# Fitting an antibody Fv to a helix-and-loop site on UPF0122 protein E7166_01410

The target is UPF0122 protein E7166_01410, from the Terrabacteria group; the sequence shown may be only one domain of it. The binder is an antibody Fv, a VH paired with a VL. Every structure and every binding outcome here came from a model's calculations, not from an experiment.

Target sequence: MDSNTKLILLYDYYGELLTDKQKIYFEDYYFNNLTLSEISENNSVSRSAVQKQLKDIEDKLTNYEQKLQIIKRNKQIEKLLNKIDDSKLKNEISKLL

Starting design: VH: QVQLVQSGAEVKKPGSSVKVSCKASGGNTTGIAFSWVRQAPGQGLEWMGWIRLFDSGNNYAQKFQGRVIITADESSNTAYMELNSLKSEDTAVYYCAKVWLRRSSSSGGLYMDRLVIWGQGTMVTVSS VL: DIVLTQTPLSLPVSLGDQASISCRSSQSLLDSDGDELLHWYLQKPGQSPKLLIYKASNRESGVPDRFSGSGSGTDFTLKISRVEAEDLGVYFCSQTLHGQHMTFGAGTKLELK

Backbone model:
């Protein structure tokens, strides 16, 4: 899993913990394909300010997983689900993830 | 800014298949999402389906379910639309377009909002 | 599927006229976040469609301020305050309320009298 895929996964789990402004910066860059220059123009700030905001967001998302470990826990549960023969129970547990 | 360049025009016989490519270049292409829309001569726009480049998640319009296959190659930033069992009514210009994604507050998933950049279109003619 | 009905299907105008195009949805396009998920595209003759208005009333970058969108729920309107020659073409409304599917209106052709 490359670093951008990891960040998108972290955002899926923890993005609601960010401020509205932080969500916009992240989504503009990672989901909607804006460059640092385009984001800086849209917000009337420097490119370096945009780069700093993105780095702060990335650090925040990484720190949330370091402390909460929801992704790690869910991966461990998925591994255990592969050992369950009861397909109905397996499906019901998968819905909780 | 991202640009979308599509493969060239094609002439096909009924019953065959066509595969149209759409390459994203310039700007930031990370995790780009593509939608496919067609337009028969003199007709309106008809949505076919969409895909996200990085996780290959896709969905198709009911009309094309079973005949359309939309795929992506992350290494080349290219999406593909394959339409099988071609008929004369499949004669159309086929567009790819870059999707602006939104996050759903209710489900947390990523969804289409709007189409912000369009390719130049690919004419596919189906004739005997 | 959500059906979008555009009226009129053809709108003959003189340059400088005000033009108004309607899009009616079979169900409300208001999402849980308060956004109206209705968008407007212009296809000029021989060109690909281009986004004009998103979320009912927001002009896309580079779109002149003579274009305005309004409406809510099921009834939406695109207005052009003073039609110019470059505005001629077919206007489509589109919806993305559920986000996994998209539909278009049939189009409104803006053309000279």
């Amino acid at each position: 899993m490359d670093s951008n895929t990891k960040l998108i996964l972290l955002y899926d789990y923890y993005g609601e913990l960010l401020t509205d402004k932080q969500k916009i910066y992240f989504e503009d860059y990672y989901f909607n394909n804006l460059t640092l220059s385009e984001i800086s123009e849209n917000n009337s700030v420097s490119r370096s300010a945009v780069q700093k905001q993105l780095k702060d967001i990335e650090d925040k998302l990484t720190n949330y997983e370091q402390k909460l470990q929801i992704i790690k826990r869910n991966k461990q549960i998925e591994k255990l689900l592969n050992k369950i023969d009861d397909s109905k129970l397996k499906n019901e547990i998968s819905k909780l993830l | 800014q991202v640009q979308l360049v599509q493969s060239g025009a094609e002439v096909k016989k009924p019953g065959s298949s066509v595969k149209v490519s759409c390459k994203a270049s310039g700007g930031n292409t990370t995790g780009i999402a593509f939608s496919w829309v067609r337009q028969a001569p003199g007709q309106g726009l008809e949505w076919m389906g969409w895909i996200r480049l990085f996780d290959s998640g896709n969905n198709y319009a009911q009309k094309f379910q079973g005949r359309v296959i939309i795929t992506a190659d992350e290494s080349s930033n290219t999406a593909y639309m394959e339409l099988n069992s071609l008929k004369s009514e499949d004669t159309a210009v086929y567009y790819c377009a870059k999707v602006w994604l939104r996050r759903s507050s209710s489900s947390g998933g990523l969804y289409m909002d709007r189409l912000v950049i369009w390719g130049q279109g690919t004419m596919v003619t189906v004739s005997s | 599927d959500i059906v979008l009905t555009q009226t009129p299907l053809s709108l003959p105008v003189s340059l400088g006229d005000q033009a108004s195009i309607s899009c009616r949805s079979s169900q409300s396009l208001l999402d849980s976040d308060g956004d109206e998920l209705l968008h407007w595209y212009l296809q000029k003759p021989g060109q690909s469609p281009k986004l004009l208005i998103y979320k009912a009333s927001n002009r896309e970058s580079g779109v002149p301020d003579r274009f305005s969108g309004s409406g809510s729920g099921t009834d939406f309107t695109l207005k052009i305050s003073r039609v110019e020659a470059e505005d001629l073409g077919v206007y489509f409304c589109s919806q993305t309320l559920h986000g996994q599917h998209m539909t278009f209106g049939a189009g409104t052709k803006l053309e000279l009298k």

Residues are numbered sequentially along each chain shown. The target's site combines helical residues, between Asn4 and Glu16 and between Lys23 and Asn32, with a loop at Asn33, Leu34 and Thr35. It offers greasy and aromatic side chains (Ile8, Tyr29, Phe31), acids (Asp12, Glu16, Glu27) and exposed backbone. The starting design met it through the three CDR loops of VH.

## VH Asn28Arg + Phe54Tyr + Trp100His

In CDR-H1, VH Asn28 hydrogen-bonded through its side chain to the target backbone at Tyr29 and Leu34. VH Phe54 in CDR-H2 lay against target Ile8, and VH Trp100 in CDR-H3 covered target Asn32 and Leu34. Predicted affinity rose in the triple mutant, and all three substitutions were carried forward. VH Arg28 now reached the backbone of target Tyr29, Asn33 and Leu34, Tyr54 packed against Phe31, and His100 hydrogen-bonded to Asn32. The longer, more polar Arg28 probably helped, though the three effects cannot be separated.

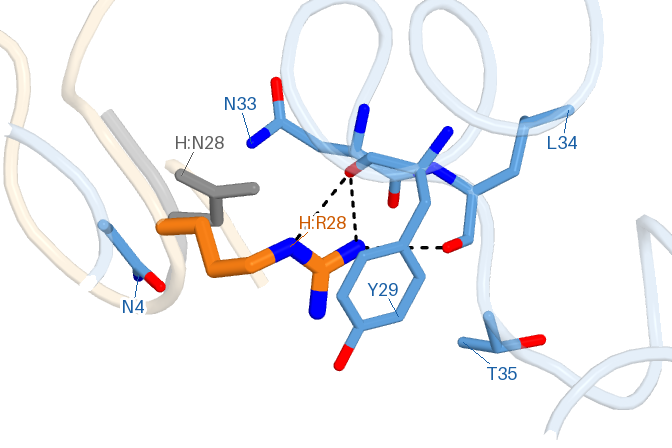
VH Asn28Arg near target Asn4, Tyr29, Asn33, Leu34 and Thr35, with the old binder laid onto the new pose; old side chain gray, new one orange, target residues blue. Here and below, any dashes link polar atoms that lie close in one sampled model; some don't hold up in repeat predictions, and the text doesn't count them.

## VH Thr30Ser

VH Thr30, also in CDR-H1, made only glancing contact with target Asn4, Thr5, Ile8 and Tyr30. With this substitution alone, predicted affinity rose again, and Ser30 joined the working design. It hydrogen-bonded to target Thr5, while VH Arg28 gained a bond to the Tyr29 side chain and lost one to the Asn33 backbone. The smaller serine may simply fit more closely here while keeping its hydroxyl.

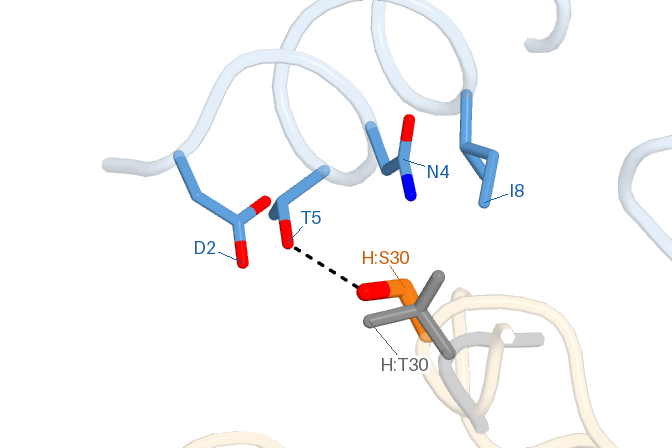
VH Thr30Ser beside target Asp2, Asn4, Thr5 and Ile8.

## VH Arg28Lys + Gly31Leu + Leu101Lys

VH Arg28 held the target backbone at Tyr29 and Leu34 and packed on Tyr29 and Tyr30. VH Gly31 skimmed Ile8, Tyr30 and Phe31; VH Leu101 in CDR-H3 packed on Phe31, its backbone bonded to Asn32. Predicted affinity fell steeply, so the working design stood. The model could not place this mutant reliably, which leaves no new contacts to explain the loss or assign it to one substitution.

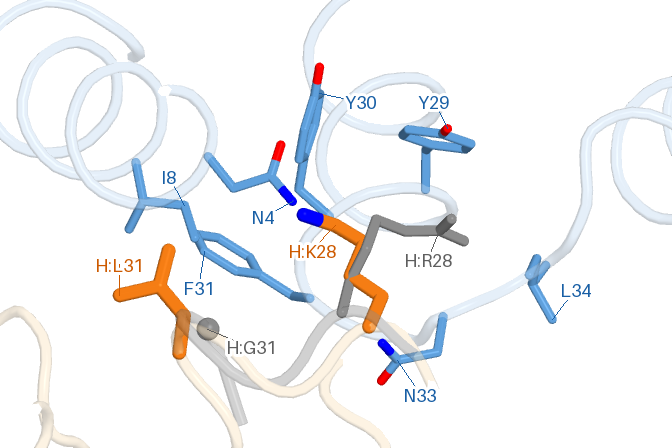
VH Arg28Lys and Gly31Leu, the variant laid onto the earlier design's pose, with target Asn4, Ile8, Tyr29, Tyr30, Phe31, Asn33 and Leu34.

## VH Arg28Tyr + Ser30Asp + Leu101Asn

These substitutions replaced the same Arg28 and Leu101 contacts, along with the hydrogen bond from VH Ser30 to target Thr5. Again there was a large drop in predicted affinity, and none of the three was kept. The mutant's placement was too uncertain to interpret, so its contacts offer no explanation.

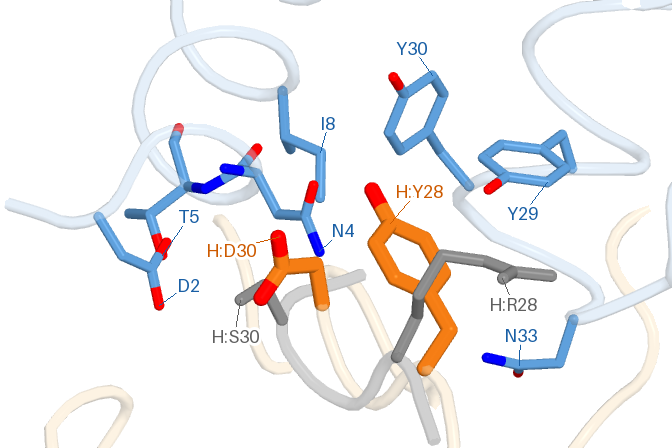
VH Arg28Tyr and Ser30Asp, the variant laid onto the earlier design's pose, with target Asp2, Asn4, Thr5, Ile8, Tyr29, Tyr30 and Asn33.

## VH Tyr54Trp + Leu101Phe + Arg103Ser

VH Tyr54 packed on target Ile8, Asp12 and Phe31, and VH Leu101 on Phe31. VH Arg103 in CDR-H3 formed salt bridges with Glu16 and Glu27, although it also sat near the like-charged Lys23. Predicted affinity hardly moved, and the working design was retained. Ser103 lost both salt bridges, but Phe101 added packing on Asn32 and the neighboring VH Ser104 hydrogen-bonded to Glu27. Those gains may have offset the lost charge pairing.

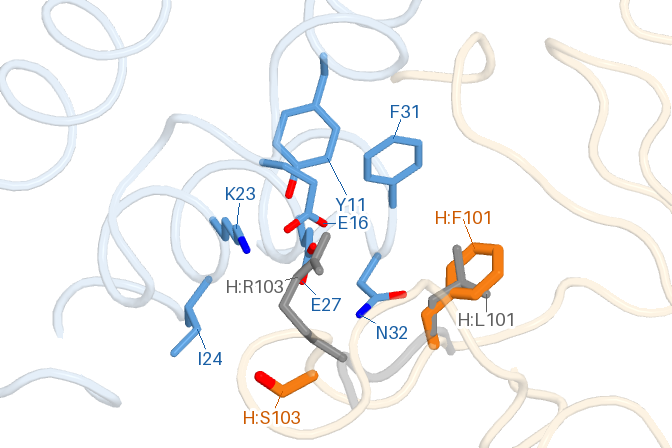
VH Arg103Ser and Leu101Phe around target Tyr11, Glu16, Lys23, Ile24, Glu27, Phe31 and Asn32.

## VH Lys98Phe + Leu101Gln

VH Lys98, in CDR-H3, hydrogen-bonded to the Asn32 backbone and to the Asn33 side chain of the target. VH Leu101 still packed on Phe31. Predicted affinity rose in this double mutant, and both substitutions entered the working design. Phe98 gave up the hydrogen bonds and packed on Asn32 and Asn33, while Gln101 reproduced the contacts of Leu101. The aromatic ring's broad surface may suit this spot, but the pair was never split.

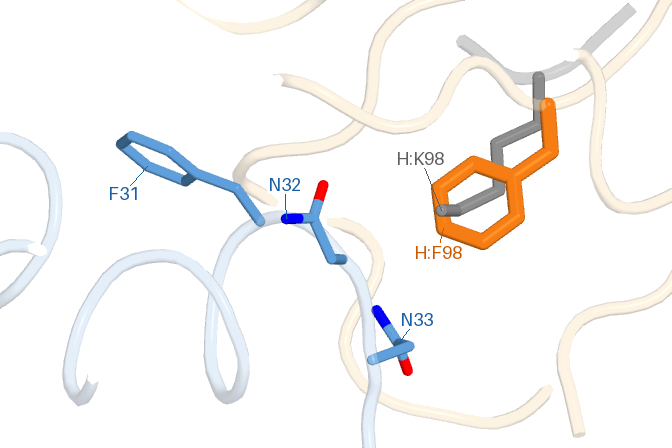
VH Lys98Phe against target Phe31, Asn32 and Asn33.

## VH Gly31Glu + Phe98Ser + Gln101Tyr

Here VH Gly31 grazed target Ile8, Tyr30 and Phe31, Phe98 packed on Asn32 and Asn33, and Gln101 packed on Phe31. Predicted affinity fell, and the mutant was set aside. Glu31 lay against Ile8 and Phe31, Ser98 had no steady contact, and Tyr101 kept the contacts of Gln101. Loss of the bulky Phe98 surface is one plausible contributor.

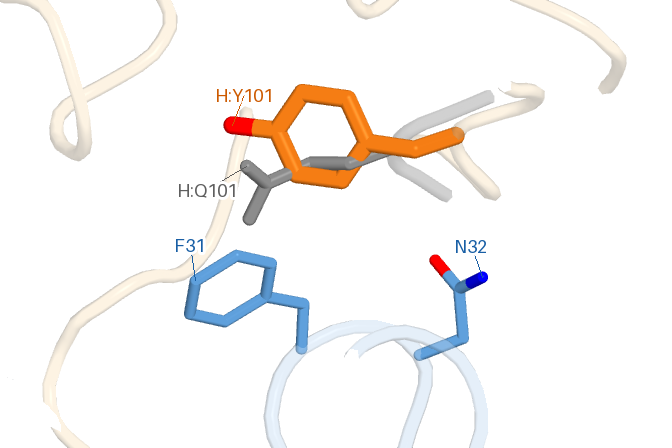
VH Gln101Tyr beside target Phe31 and Asn32.

## VH Arg28Asn + Phe98Asn

This double mutant replaced VH Arg28, with its hydrogen bonds to the Tyr29 side chain and to the Tyr29 and Leu34 backbone, and the packing of VH Phe98. A large fall in predicted affinity followed, leaving the working design in place. Asn28 still bonded to both backbone positions but lost the Tyr29 side chain and Tyr30; Asn98 hydrogen-bonded to Asn33 without packing. Two shorter side chains probably covered less of the target.

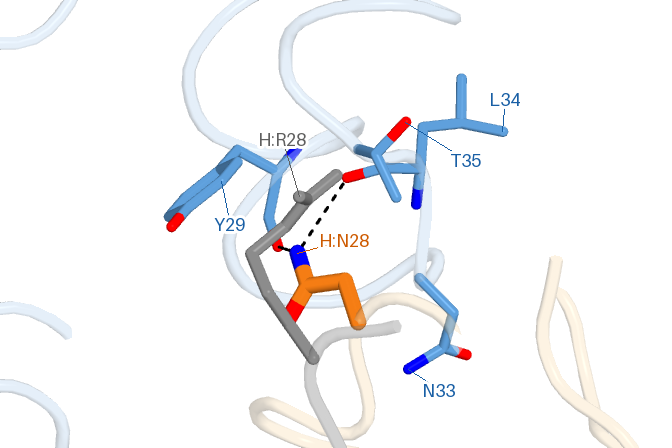
VH Arg28Asn near target Tyr29, Asn33, Leu34 and Thr35, with the old binder laid onto the new pose.

## VH Asp55Asn + Phe98Lys

VH Asp55 in CDR-H2 had no steady partner on the target, whereas VH Phe98 packed on Asn32 and Asn33. Predicted affinity dropped sharply, and neither substitution was adopted. Lys98 hydrogen-bonded to both target asparagines, and VH Arg103 gained a salt bridge with Glu16. These extra polar contacts evidently did not make up for the lost aromatic packing, if that was the cause.

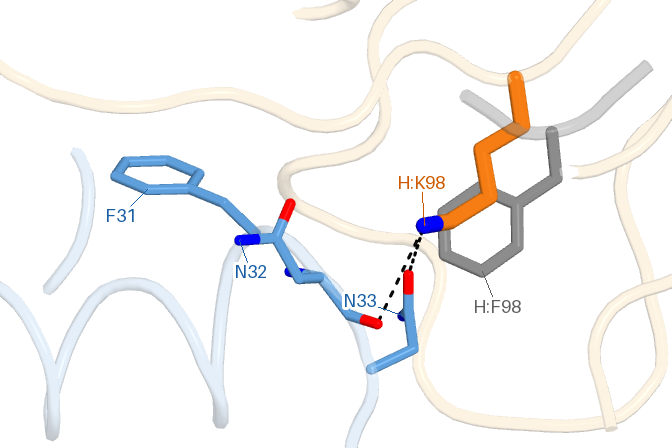
VH Phe98Lys with target Phe31, Asn32 and Asn33.

## VH Ile32Asn

VH Ile32, at the end of CDR-H1, brushed target Phe31 and Asn33. Predicted affinity fell with this single substitution, so Ile32 stayed. Asn32 hydrogen-bonded to target Asn33, and VH Arg103 picked up bonds to Tyr11 and Glu16. Since contacts were gained, the likelier problem is a polar group placed beside greasy Phe31.

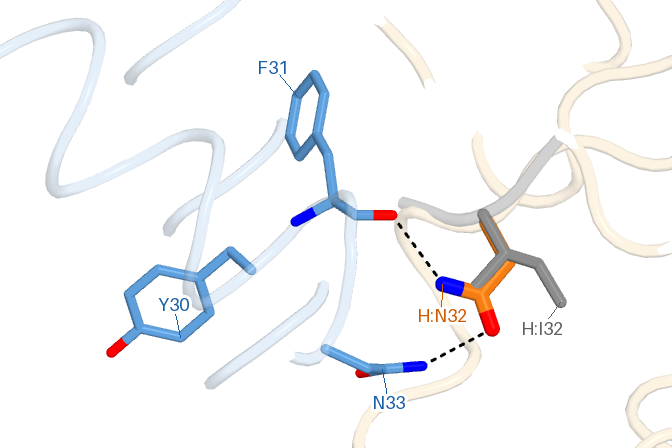
VH Ile32Asn near target Tyr30, Phe31 and Asn33.

## VH Arg28Lys + Phe98Val

Both the Arg28 hydrogen bonds and the Phe98 packing were altered here. The mutant's predicted affinity was lower, and the working design did not change. Lys28 kept its bonds to the target backbone at Tyr29 and Leu34 but lost the Tyr29 side chain and Tyr30; Val98 touched nothing steadily. Valine is probably too small to replace the phenylalanine ring.

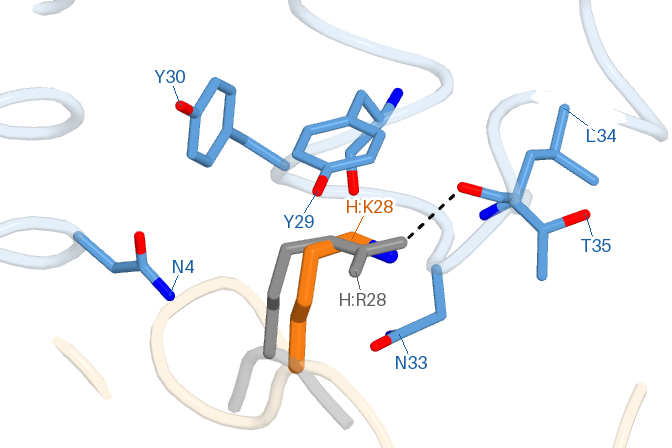
VH Arg28Lys among target Asn4, Tyr29, Tyr30, Asn33, Leu34 and Thr35.

## VH Asp55Asn + Phe98Lys + Gln101Leu

This mutant combined the earlier Asp55 and Phe98 substitutions with a return to leucine at VH 101, where Gln101 packed on target Phe31. Predicted affinity fell, and nothing was carried forward. Lys98 bonded to and packed on Asn33 but no longer covered Asn32; Leu101 matched Gln101 contact for contact. Lost aromatic packing at VH 98 again fits the result.

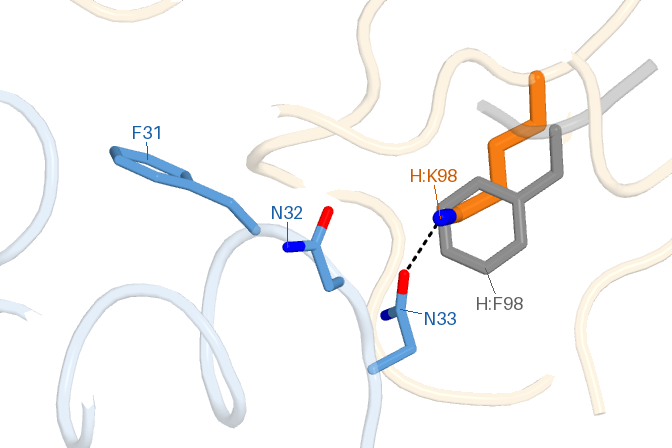
VH Phe98Lys, from the triple mutant, with target Phe31, Asn32 and Asn33.

## VH Tyr54Val + Arg103Ile + Gly108Gln

VH Tyr54 packed on target Ile8 and hydrogen-bonded to Asp12. VH Arg103 paired with Glu27, and VH Gly108 in CDR-H3 grazed Glu16. Predicted affinity collapsed, so the working design was kept. Val54 shifted to Thr5, Ile103 packed on Tyr11 and Glu27, and Gln108 found no steady partner. Swapping polar or charged groups for aliphatic ones beside Asp12 and Glu27 was probably costly.

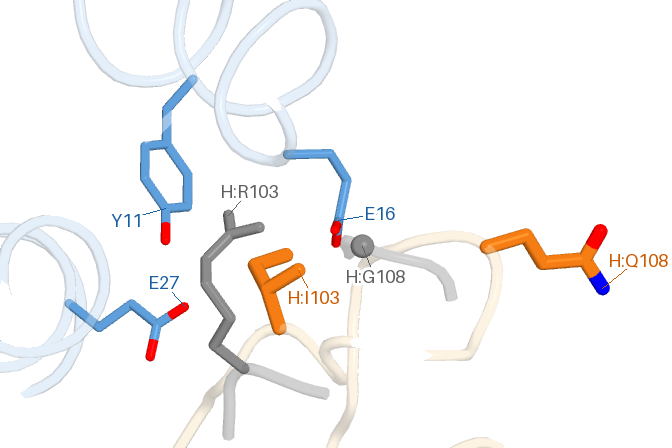
VH Arg103Ile and Gly108Gln near target Tyr11, Glu16 and Glu27, with the old binder laid onto the new pose.

## VH Phe98Tyr + Arg103Lys

VH Phe98 packed on target Asn32 and Asn33, and VH Arg103 held its salt bridge with Glu27. Predicted affinity declined, and both original residues remained. Tyr98 added hydrogen bonds to Asn33 and to the backbone of Phe31 and Asn32, while Lys103 moved onto Tyr11 and lost the salt bridge. That lost charge pairing may have mattered, but the contacts do not settle it.

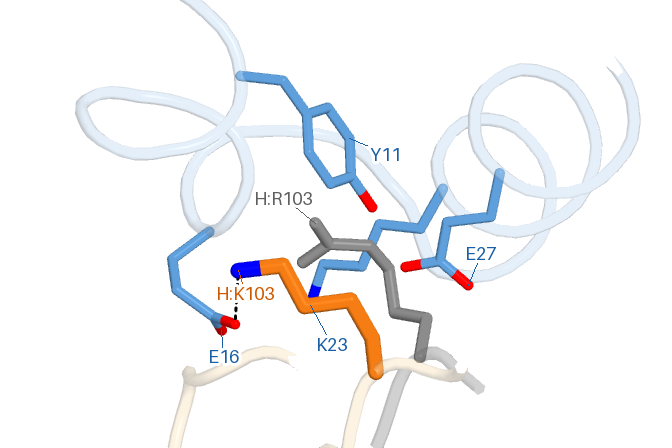
VH Arg103Lys with target Tyr11, Glu16, Lys23 and Glu27, the old binder laid onto the new pose.

## VH Arg28Ser + Leu110Ile

VH Leu110, in CDR-H3, packed on target Glu27 and Phe31, while VH Arg28 made its usual bonds around Tyr29 and Leu34. The double mutant lost predicted affinity and was not adopted. Ile110 preserved the leucine's contacts, but Ser28 kept only its backbone bond to Asn33. Serine is probably too short to do arginine's work.

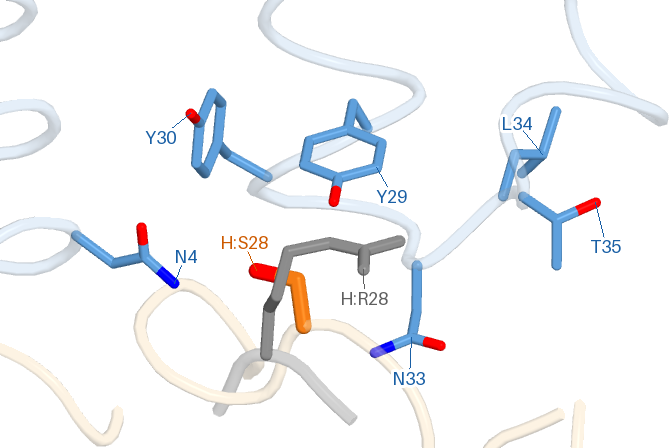
VH Arg28Ser facing target Asn4, Tyr29, Tyr30, Asn33, Leu34 and Thr35.

## VH Ile32Met

VH Ile32 was tested once more on its own, from the same light contact with target Phe31 and Asn33. Predicted affinity was essentially unchanged, and isoleucine was kept. Met32 touched the same two residues just as lightly, consistent with one greasy side chain standing in for another.

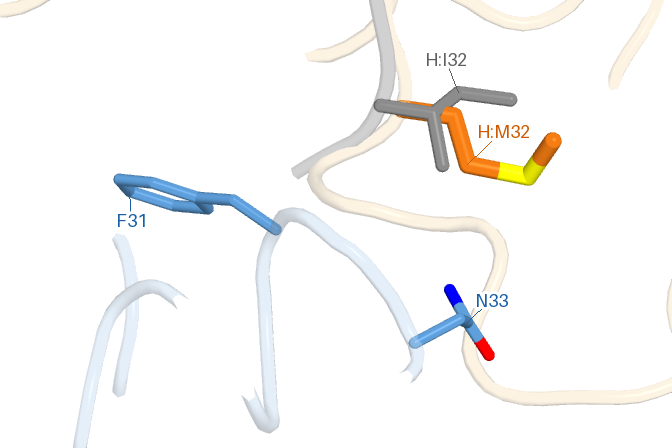
VH Ile32Met beside target Phe31 and Asn33.

## VH Arg28Leu + Tyr54Phe + Leu110Phe

These substitutions affected Arg28's polar contacts, Tyr54's hydrogen bond to target Asp12 and Leu110's packing on Glu27 and Phe31. Predicted affinity fell heavily, and the working design survived intact. The binder shifted on the target: Leu28 lost every side-chain hydrogen bond, Phe54 packed on Thr5, Ile8 and Leu9, and Phe110 lost steady contact. The loss of polar groups at VH 28 and 54 probably contributed.

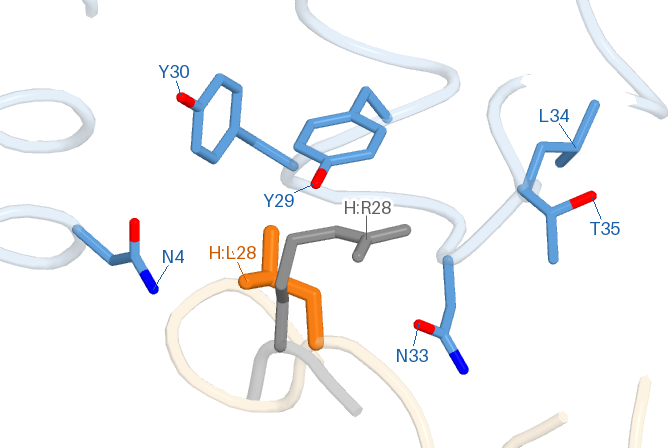
VH Arg28Leu with target Asn4, Tyr29, Tyr30, Asn33, Leu34 and Thr35.

## VH Gly31Glu

This substitution, seen earlier in company, was now made alone at VH Gly31, which only skimmed target Ile8, Tyr30 and Phe31. Predicted affinity fell steeply, and glycine stayed. Glu31 packed on Ile8 and Phe31, while VH Arg28 lost Tyr30 and Phe98 lost Asn33. A charged side chain against greasy neighbors is a likely liability.

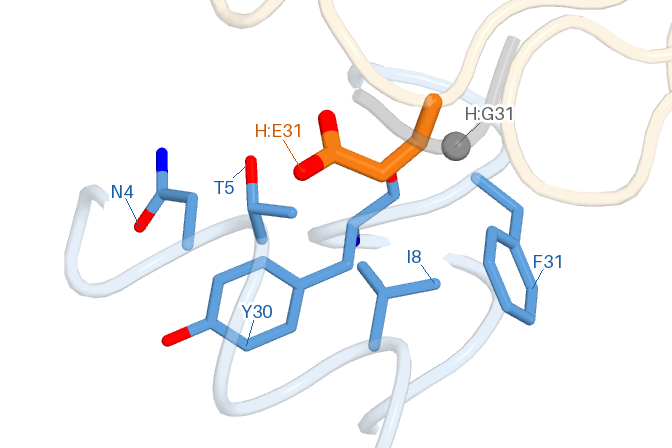
VH Gly31Glu near target Asn4, Thr5, Ile8, Tyr30 and Phe31.

## The final design

The best design overall was the one carrying VH Asn28Arg, Thr30Ser, Phe54Tyr, Lys98Phe, Trp100His and Leu101Gln. Its predicted affinity was far above that of the starting design.

Final design: VH: QVQLVQSGAEVKKPGSSVKVSCKASGGRTSGIAFSWVRQAPGQGLEWMGWIRLYDSGNNYAQKFQGRVIITADESSNTAYMELNSLKSEDTAVYYCAFVHQRRSSSSGGLYMDRLVIWGQGTMVTVSS VL: DIVLTQTPLSLPVSLGDQASISCRSSQSLLDSDGDELLHWYLQKPGQSPKLLIYKASNRESGVPDRFSGSGSGTDFTLKISRVEAEDLGVYFCSQTLHGQHMTFGAGTKLELK

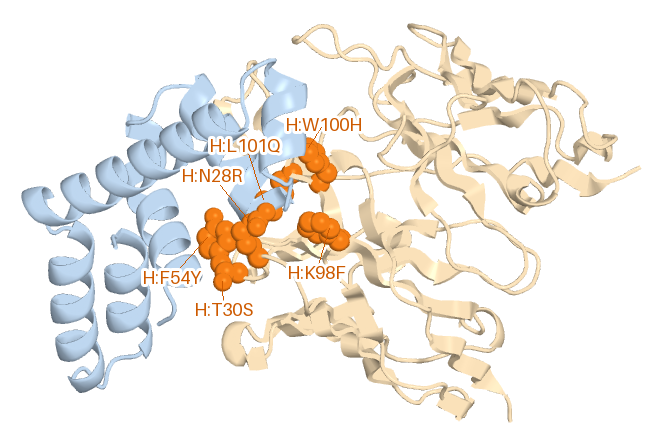
The whole final complex, target pale blue and binder pale orange, with the side chains that differ from the start as orange spheres.

## What this target wants from a binder

The predictions favor a VH-led interface with arginine at position 28, where a long, charged side chain can reach the target's Tyr29 and the backbone at Tyr29 and Leu34. Lysine, asparagine, serine, tyrosine and leucine all accompanied losses there, though always alongside other substitutions. At VH 30 they favor a small hydroxyl, serine, near target Thr5; that gain was isolated.

At VH 98 they favor phenylalanine over target Asn32 and Asn33. Every replacement tried came with a loss, even those that added hydrogen bonds, but never alone. VH 54 appears to suit an aromatic residue with a polar group, close to Ile8 and Asp12. Tryptophan was tolerated in one combination, while valine and phenylalanine appeared in poor ones.

VH 101 packs on target Phe31 with several side chains, so its preference remains open. Arginine at VH 103 can pair with Glu27, yet serine there cost nothing overall in its one combination. Leucine at VH 110 covers Glu27 and Phe31, and the bulkier phenylalanine lost that contact.

The clearest warnings come from single substitutions: the predictions disfavor glutamate at VH 31 and asparagine at VH 32, both near greasy Phe31. Glycine at 31 and a greasy side chain at 32 are the safer choices.